Substitutions in a minibinder designed against an Eikenella immunity protein

The target is an Immunity protein 30 domain-containing protein from Eikenella, possibly a single domain of it. The binder is a helical minibinder of 63 residues. All structures and outcomes here are computational predictions, and none has been tested experimentally.

Target sequence: MKNVLEYNRILSKYRGDFDNYWYDYLVFNAIEIIDKFNDSEWEFLLNDLKNKKDELWYVAFIDTLSEIENFHNALASCILIFDKSSYEVQVSIIDTMNSILGTKKVTRDIMKKIKYIVVDFAPKSSIDSIVFHSLLSKLDHSK

Starting binder sequence: MNEEDERLLREAIKKAEEISKRKDVPKEEKENTEFIGKLARKRLREGEVSEELKEELRKLIKR

In silico complex, binder last:
């Protein structure tokens, strides 16, 4: 539980867009801590995701996930929160899953879950569409 | 990551920050610009960037 408390403390320092201290330094510290999570700490975090409501926390959380060692739990986190997330967080989740699938192999069942949860996503801008279609391309390529 | 792509990403981040500070920019445009800047930062960490995203970054820089 020590690492979960430290991780949450680091994420609480995120101040939003263009927070250079977060993007240049703190995010790497957060990743280093979550890469130390044991199974019990991951179980706690995944259960706690059902309770977390702060928009800023979700943005910071998703930003750490694309590069962590435990990409299965990163994807599980994304899948768990997608439907309940705001549009902004959903786009960030899509980009994070796109990044993970660009470098990692996952099971067919996980690919189907991802496709199912994003099926109704409607991108509102050209940049959001680029990210979304990149993800869809990876989901279809794995056939 | 090659030096040209890294330079493009850093220029896009700087431009996005400049646009986000302007008072005459609509909220929707600010939000879109902020997301582009966030993506550029993520691509620097990841070490690669798609051609489609680079086209969007070049458009941003020219504004």

The site on the target is mostly helical. It includes acidic residues (Asp17, Asp63, Glu67, Glu88, Asp95 and Asp128) alongside nonpolar and aromatic ones (Phe18, Tyr23, Val27, Phe28, Val91, Ile127, Ile130 and Val131). The binder lies against it chiefly through helix 2. Each mutant is made from, and compared with, the best design so far, initially the starting design.

1. Arg45→Lys with Glu46→Leu, both in helix 2, appears detrimental to predicted binding. Arg45 rests against target Val27, Phe28 and Glu67, forms salt bridges with Asp63 and Glu67, and hydrogen-bonds to the Asp63 backbone. The shorter lysine keeps only Phe28 and Glu67, although binder Lys38 now pairs with Asp63. Leu46 cannot make the hydrogen bond from Glu46 to target Ser99. Either loss could contribute, and the starting design is kept.

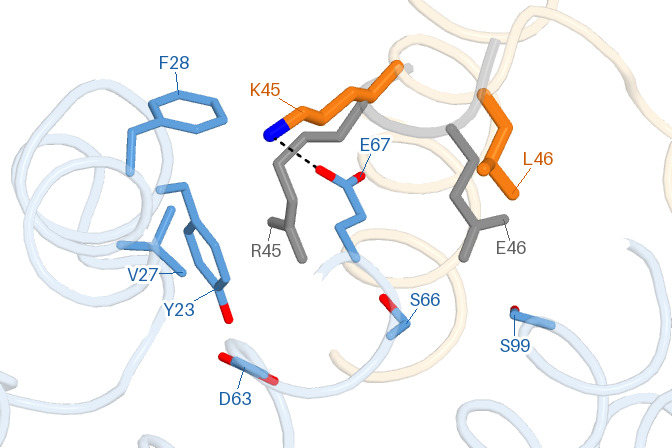
Arg45→Lys and Glu46→Leu with target Phe28, Asp63, Glu67 and Ser99; old side chains are gray, new ones orange and target residues blue. These views use one predicted model apiece and draw its polar contacts as dashes; some don't hold up in repeat predictions, and the text doesn't count them.

2. Glu46→Ser alone has no predicted effect on binding to the target. The small serine gives up the hydrogen bond to target Ser99 and only grazes Glu67. That bond therefore seems dispensable, and its loss is unlikely by itself to explain mutant 1.

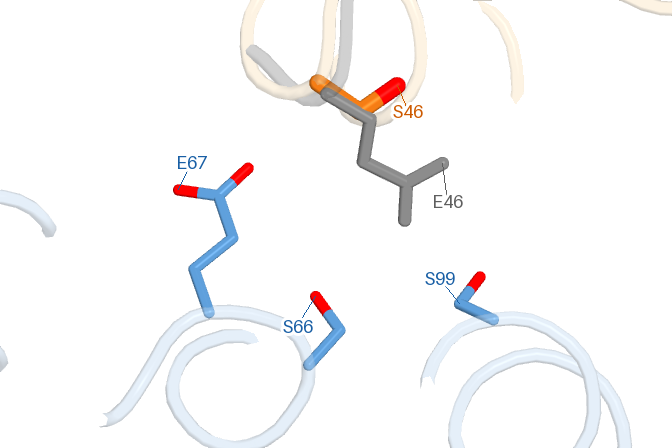
Glu46→Ser with target Ser66, Glu67 and Ser99.

3. With Ile13→Val, in helix 1, the modelled complex is likely no tighter or looser than before. Both side chains make only glancing contact with target Phe18, so removing a methyl group changes little at the interface.

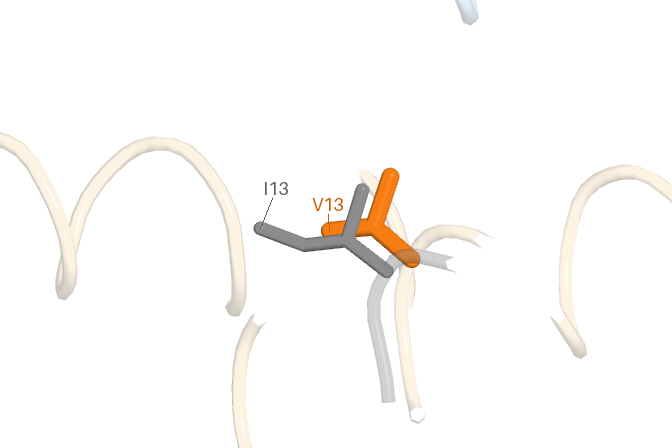
Ile13→Val, with no target residue near enough to be drawn.

4. Glu17→Lys in helix 1, with Lys42→Tyr in helix 2, appears strongly detrimental to predicted binding. Binder residue 17 touches target Phe18 with either charge. Lys42 forms a salt bridge with target Asp95 and a hydrogen bond with Thr96, whereas the neutral tyrosine leans on Asp63 and hydrogen-bonds there. Binder Arg45 loses its bond to the Asp63 backbone, while Arg41 gains a salt bridge with target Asp24. Removing a positive charge from this acidic patch is a plausible cause, though the pair is not separated.

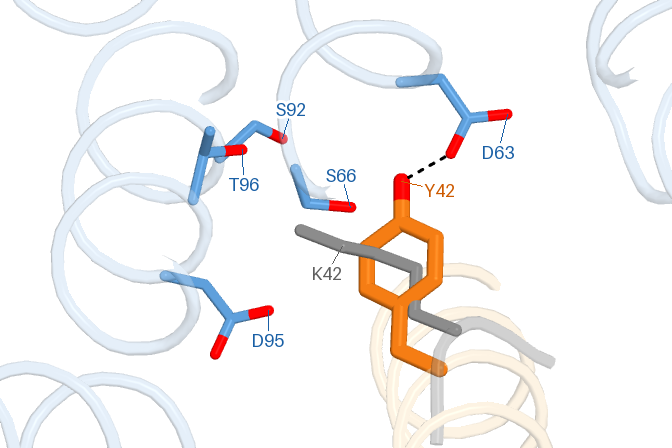
Lys42→Tyr with target Asp63, Asp95 and Thr96.

5. Glu34→Tyr with Leu39→Gln, both in helix 2, is predicted to be unfavorable. Tyr34 removes a like-charge approach to target Asp17 and hydrogen-bonds to Asp17 and Glu88. However, Leu39 lies against target Asp95, Ile127 and Val131, and the polar glutamine retains only Ile127. Binder Phe35 also shifts from target Val91 and Ile127 to Glu88, and Lys42 trades Thr96 for Ser66. The lost nonpolar packing may outweigh the new hydrogen bonds.

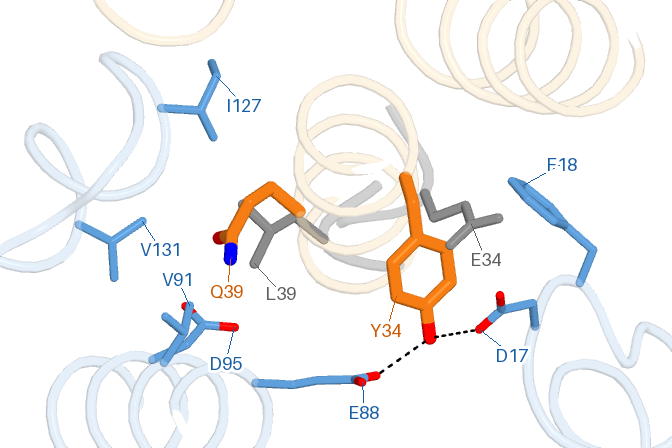
Glu34→Tyr and Leu39→Gln with target Asp17, Glu88, Asp95, Ile127 and Val131.

6. The complex bearing Asn32→Asp and Glu34→Arg, both in helix 2, is expected to be about as tight as that of the best design so far. Arg34 turns the repulsion with target Asp17 into a salt bridge. Asp32 loses the asparagine's hydrogen bond to target Ser125 and brings a negative charge near Asp128. The effects may cancel, or both may be small.

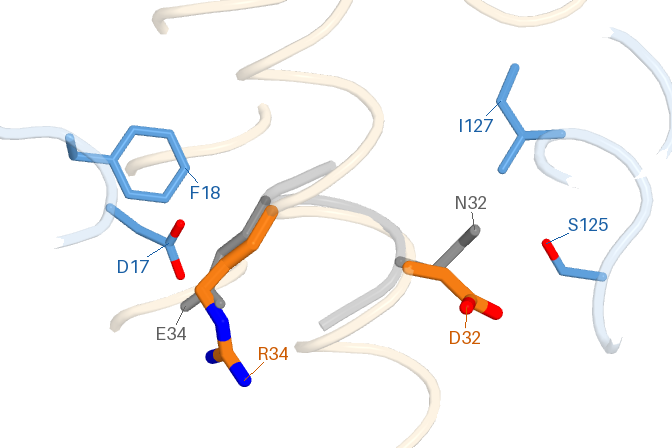
Asn32→Asp and Glu34→Arg with target Asp17, Phe18, Ser125 and Ile127.

7. Glu52→Gln, in helix 3, appears inconsequential for predicted binding. The glutamate only brushes target Ile130, and the neutral glutamine settles more fully against it. This extra contact at the edge of the site seems to be worth little.

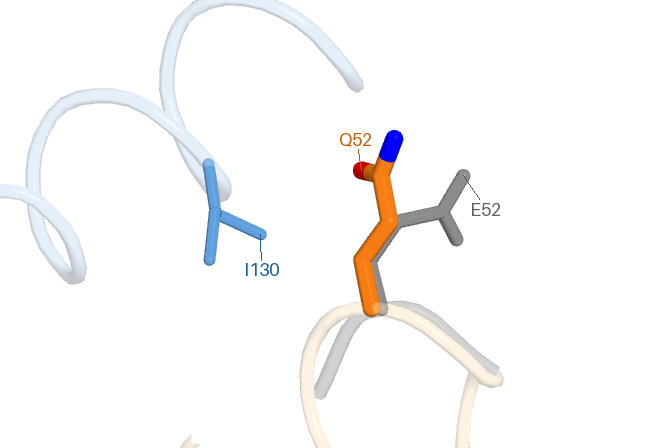
Glu52→Gln with target Ile130.

8. Glu56→Gln, also in helix 3, leaves computed binding about the same. Both side chains lie against target Ile127 and Ile130, suggesting that this contact does not depend on charge.

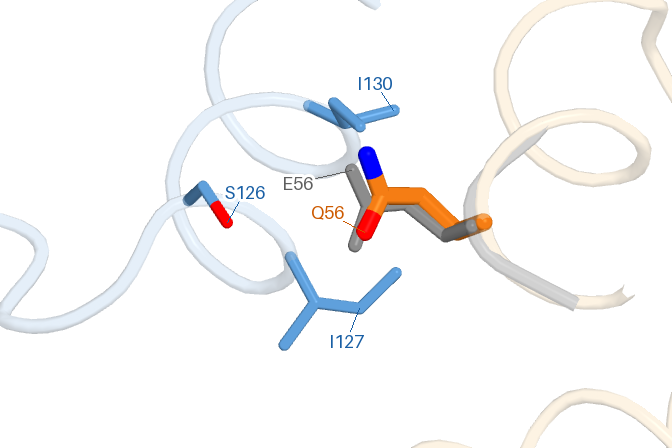
Glu56→Gln with target Ser126, Ile127 and Ile130.

9. With Glu17→Leu and Leu39→Lys, the modelled complex is likely much looser. Leu17 keeps the contact with target Phe18. Lys39 still reaches target Ile127 and Val131 and gains a salt bridge with Asp128, but it leaves Asp95. Nearby, binder Ser20 loses Phe18 while Lys38 and Arg41 come against it. Together with mutant 5, this suggests that a polar or charged group suits the nonpolar surface at position 39 poorly, although neither mutant isolates it.

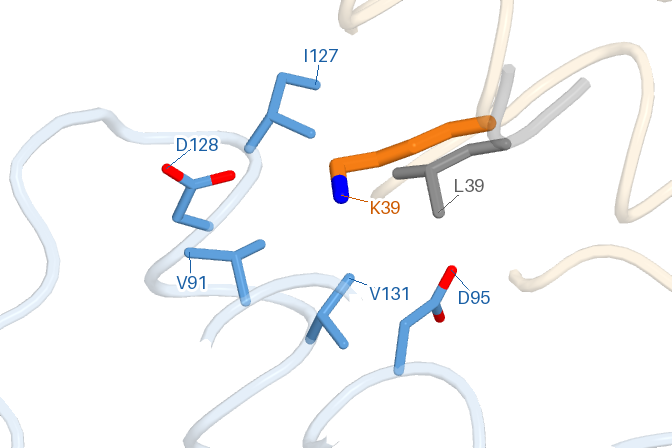
Leu39→Lys with target Asp95, Ile127, Asp128 and Val131.

10. Asn32→Asp with Arg45→Met appears inconsequential for predicted binding. Asp32 keeps only a faint contact with target Ser125. Met45 gives up the polar bonds to target Asp63 and Glu67 but stays against Val27 and Phe28, while binder Lys38 pairs with Asp63. Since the lysine of mutant 1 kept a salt bridge but lost Val27, nonpolar packing may matter more than charge at position 45. Both mutants, however, carry a second substitution.

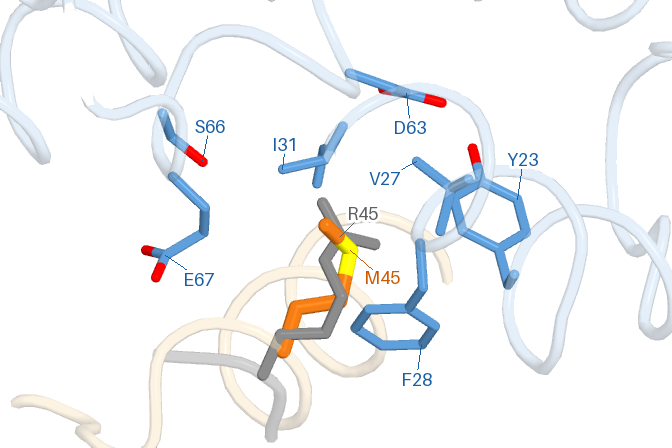
Arg45→Met with target Val27, Phe28, Asp63 and Glu67.

11. Asn2→Ser has no predicted effect on binding. The position is in a loop at the binder's N-terminus, where neither side chain makes lasting contact with the target.

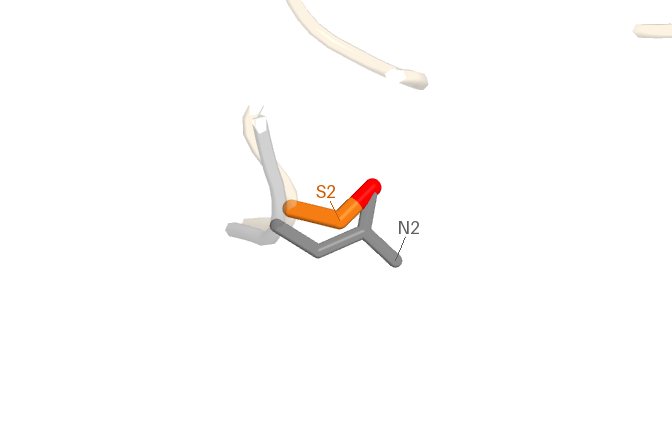
Asn2→Ser, with no target residue near enough to be drawn.

12. The complex bearing Phe35→Lys and Lys42→His, both in helix 2, is predicted to be looser. The Phe35 ring covers target Val91 and Ile127. Lysine keeps Ile127 and forms salt bridges with Glu88 and Asp128, but leaves Val91, and binder Leu39 loses Ile127. His42, likely neutral, replaces the Asp95 salt bridge and the Thr96 contact with hydrogen bonds to target Asp63 and Asp95. The new charge pairs apparently do not repay the combined losses.

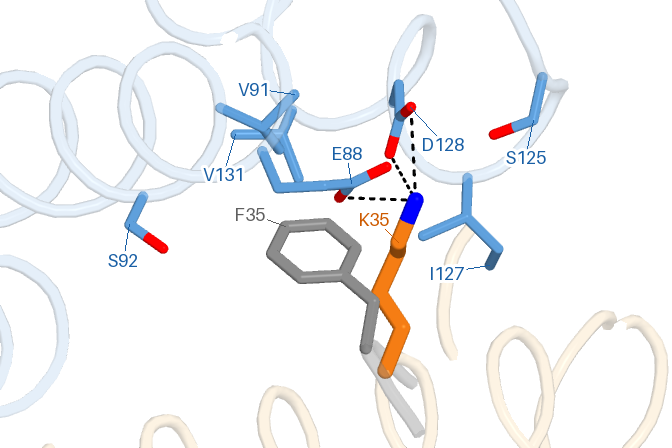
Phe35→Lys with target Glu88, Val91, Ile127 and Asp128.

13. Lys42→Glu appears strongly detrimental to predicted binding. The mutant cannot be placed reliably on the target, so its contacts are unknown. Glutamate would put a negative charge where lysine pairs with target Asp95, with Asp63 also nearby, making repulsion a likely explanation. As a lone substitution, it shows directly that the prediction is sensitive to position 42.

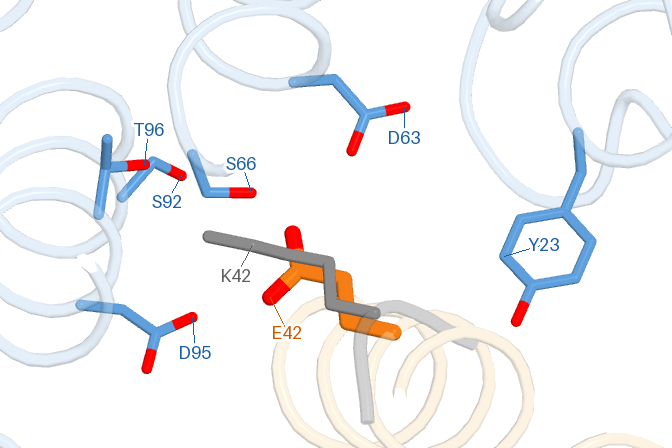
Lys42→Glu with target Asp63, Asp95 and Thr96.

14. Ala16→Gly in helix 1, with Glu46→Tyr, is computed to be unfavorable. Glycine lacks the methyl group that rests on target Phe18, and it generally destabilizes helices. Tyr46 keeps the hydrogen bond to target Ser99 and adds packing against Ser66 and Ser99, while binder Glu34 comes near the like charge of target Glu88. The glycine may be responsible, but a cost from the bulky tyrosine cannot be excluded.

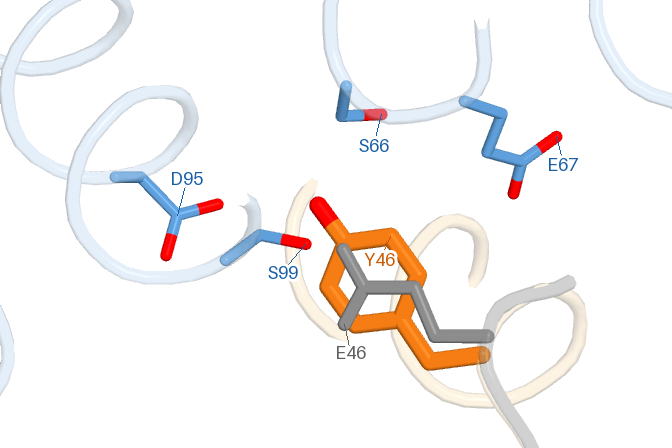
Glu46→Tyr with target Ser66, Glu67 and Ser99.

15. With Glu56→Met, the modelled complex is likely about as tight as before. Methionine keeps the contacts with target Ile127 and Ile130 and extends to Ser126. Glutamate, glutamine and methionine all fare alike here, so added nonpolar character seems to bring no advantage.

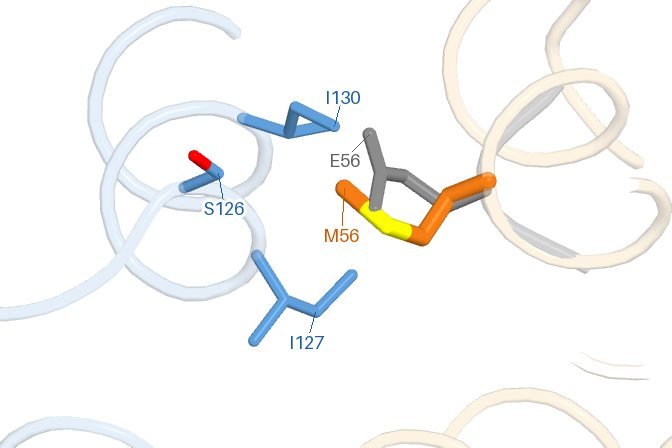
Glu56→Met with target Ser126, Ile127 and Ile130.

16. Arg41→Gln, in helix 2, appears beneficial to predicted binding. Like arginine, glutamine hydrogen-bonds to target Asn20 and lies against Tyr23, so the contacts do not explain the gain. One possibility is that a shorter, neutral side chain does the same job with less flexibility to lose. This mutant becomes the best design so far.

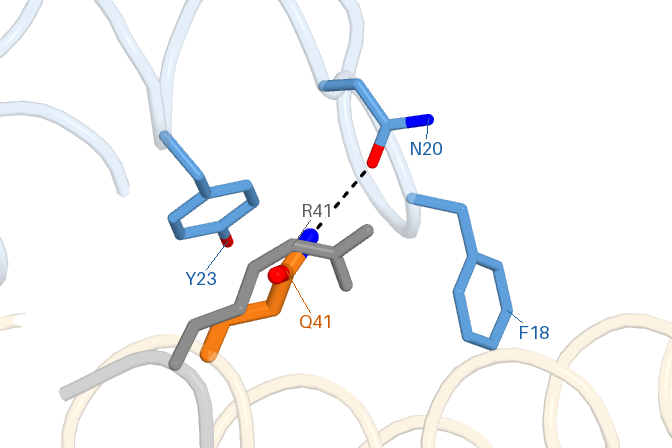
Arg41→Gln with target Phe18, Asn20 and Tyr23.

17. Glu31→Arg with Asn32→Asp, made in helix 2 of the Gln41 design, is predicted to be favorable. Glu31 sits near the like charge of target Glu88, whereas Arg31 forms salt bridges with Glu88 and Asp128. Asn32 only skims target Ser125 in this background; Asp32 hydrogen-bonds to it and touches Ile127, though it remains near Asp128. Binder Phe35 gains target Val131, and Glu56 loses a hydrogen bond to Ser126. Replacing repulsion with attraction is a plausible source of the gain, but Arg31 is never tested alone. Both substitutions are carried forward.

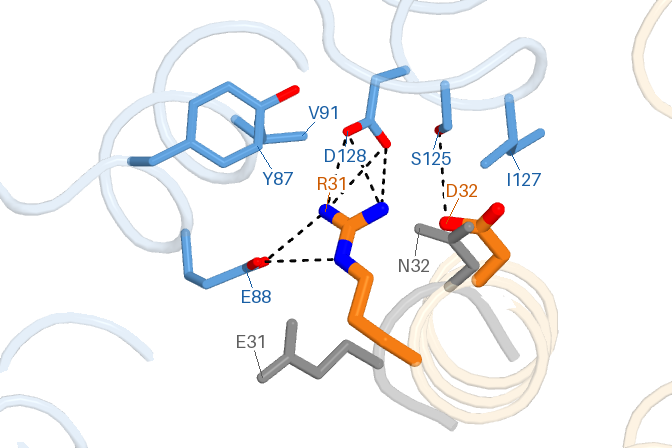
Glu31→Arg and Asn32→Asp with target Glu88, Ser125, Ile127 and Asp128.

18. The complex bearing Glu17→Ser and Lys42→Ala is expected to be looser than that of the best design so far. Ser17 still touches target Phe18, but Ala42 is too short to reach Asp95 or Thr96. Binder Lys38 picks up target Tyr23 and Asp63, and Arg45 loses its bond to the Asp63 backbone. The result fits a need for lysine at position 42, although position 17 may contribute. Neither substitution is kept.

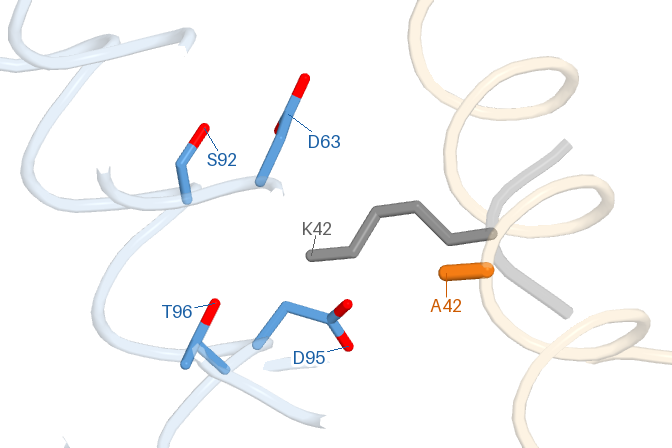
Lys42→Ala with target Asp63, Asp95 and Thr96.

The best design overall is mutant 17, which carries Glu31→Arg, Asn32→Asp and Arg41→Gln. It is predicted to bind better than the starting design, and its interface is modelled with confidence.

Final binder sequence: MNEEDERLLREAIKKAEEISKRKDVPKEEKRDTEFIGKLAQKRLREGEVSEELKEELRKLIKR

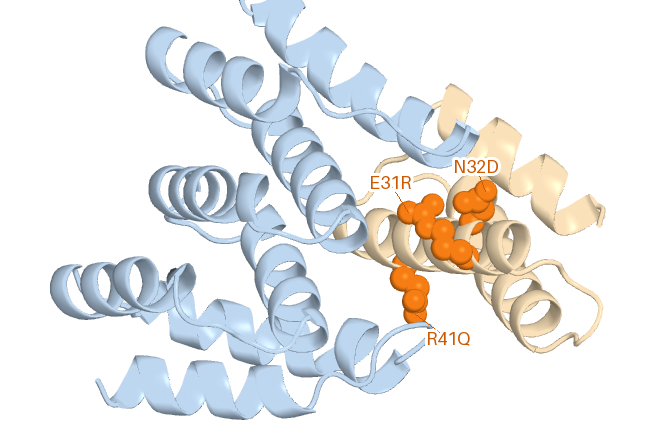
The final complex, with the target in pale blue, the binder in pale orange and the side chains that differ from the start as orange spheres.

Against this target, the predictions favor a helix that sets nonpolar side chains on the hydrophobic patch and positive charges beside the surrounding acids. Binder Phe35 and Leu39 cover target Val91, Ile127 and Val131, assisted by Ile36. Binder Lys42 and Arg43 pair with target Asp95, and Arg31, introduced with Asp32, pairs with Glu88 and Asp128. Position 41 favors glutamine over arginine beside target Asn20 and Tyr23. Position 45 seems to need a long side chain that reaches target Val27 and Phe28, such as arginine or methionine. Binder positions 2, 13, 46, 52 and 56 tolerate the single substitutions tried.

The predictions argue most clearly against a negative charge at binder position 42, and every mutant that replaces this lysine fares worse. On the weaker evidence of paired substitutions, they also disfavor polar or charged residues at positions 35 and 39, even ones that gain salt bridges, and glycine at position 16, where alanine rests on target Phe18.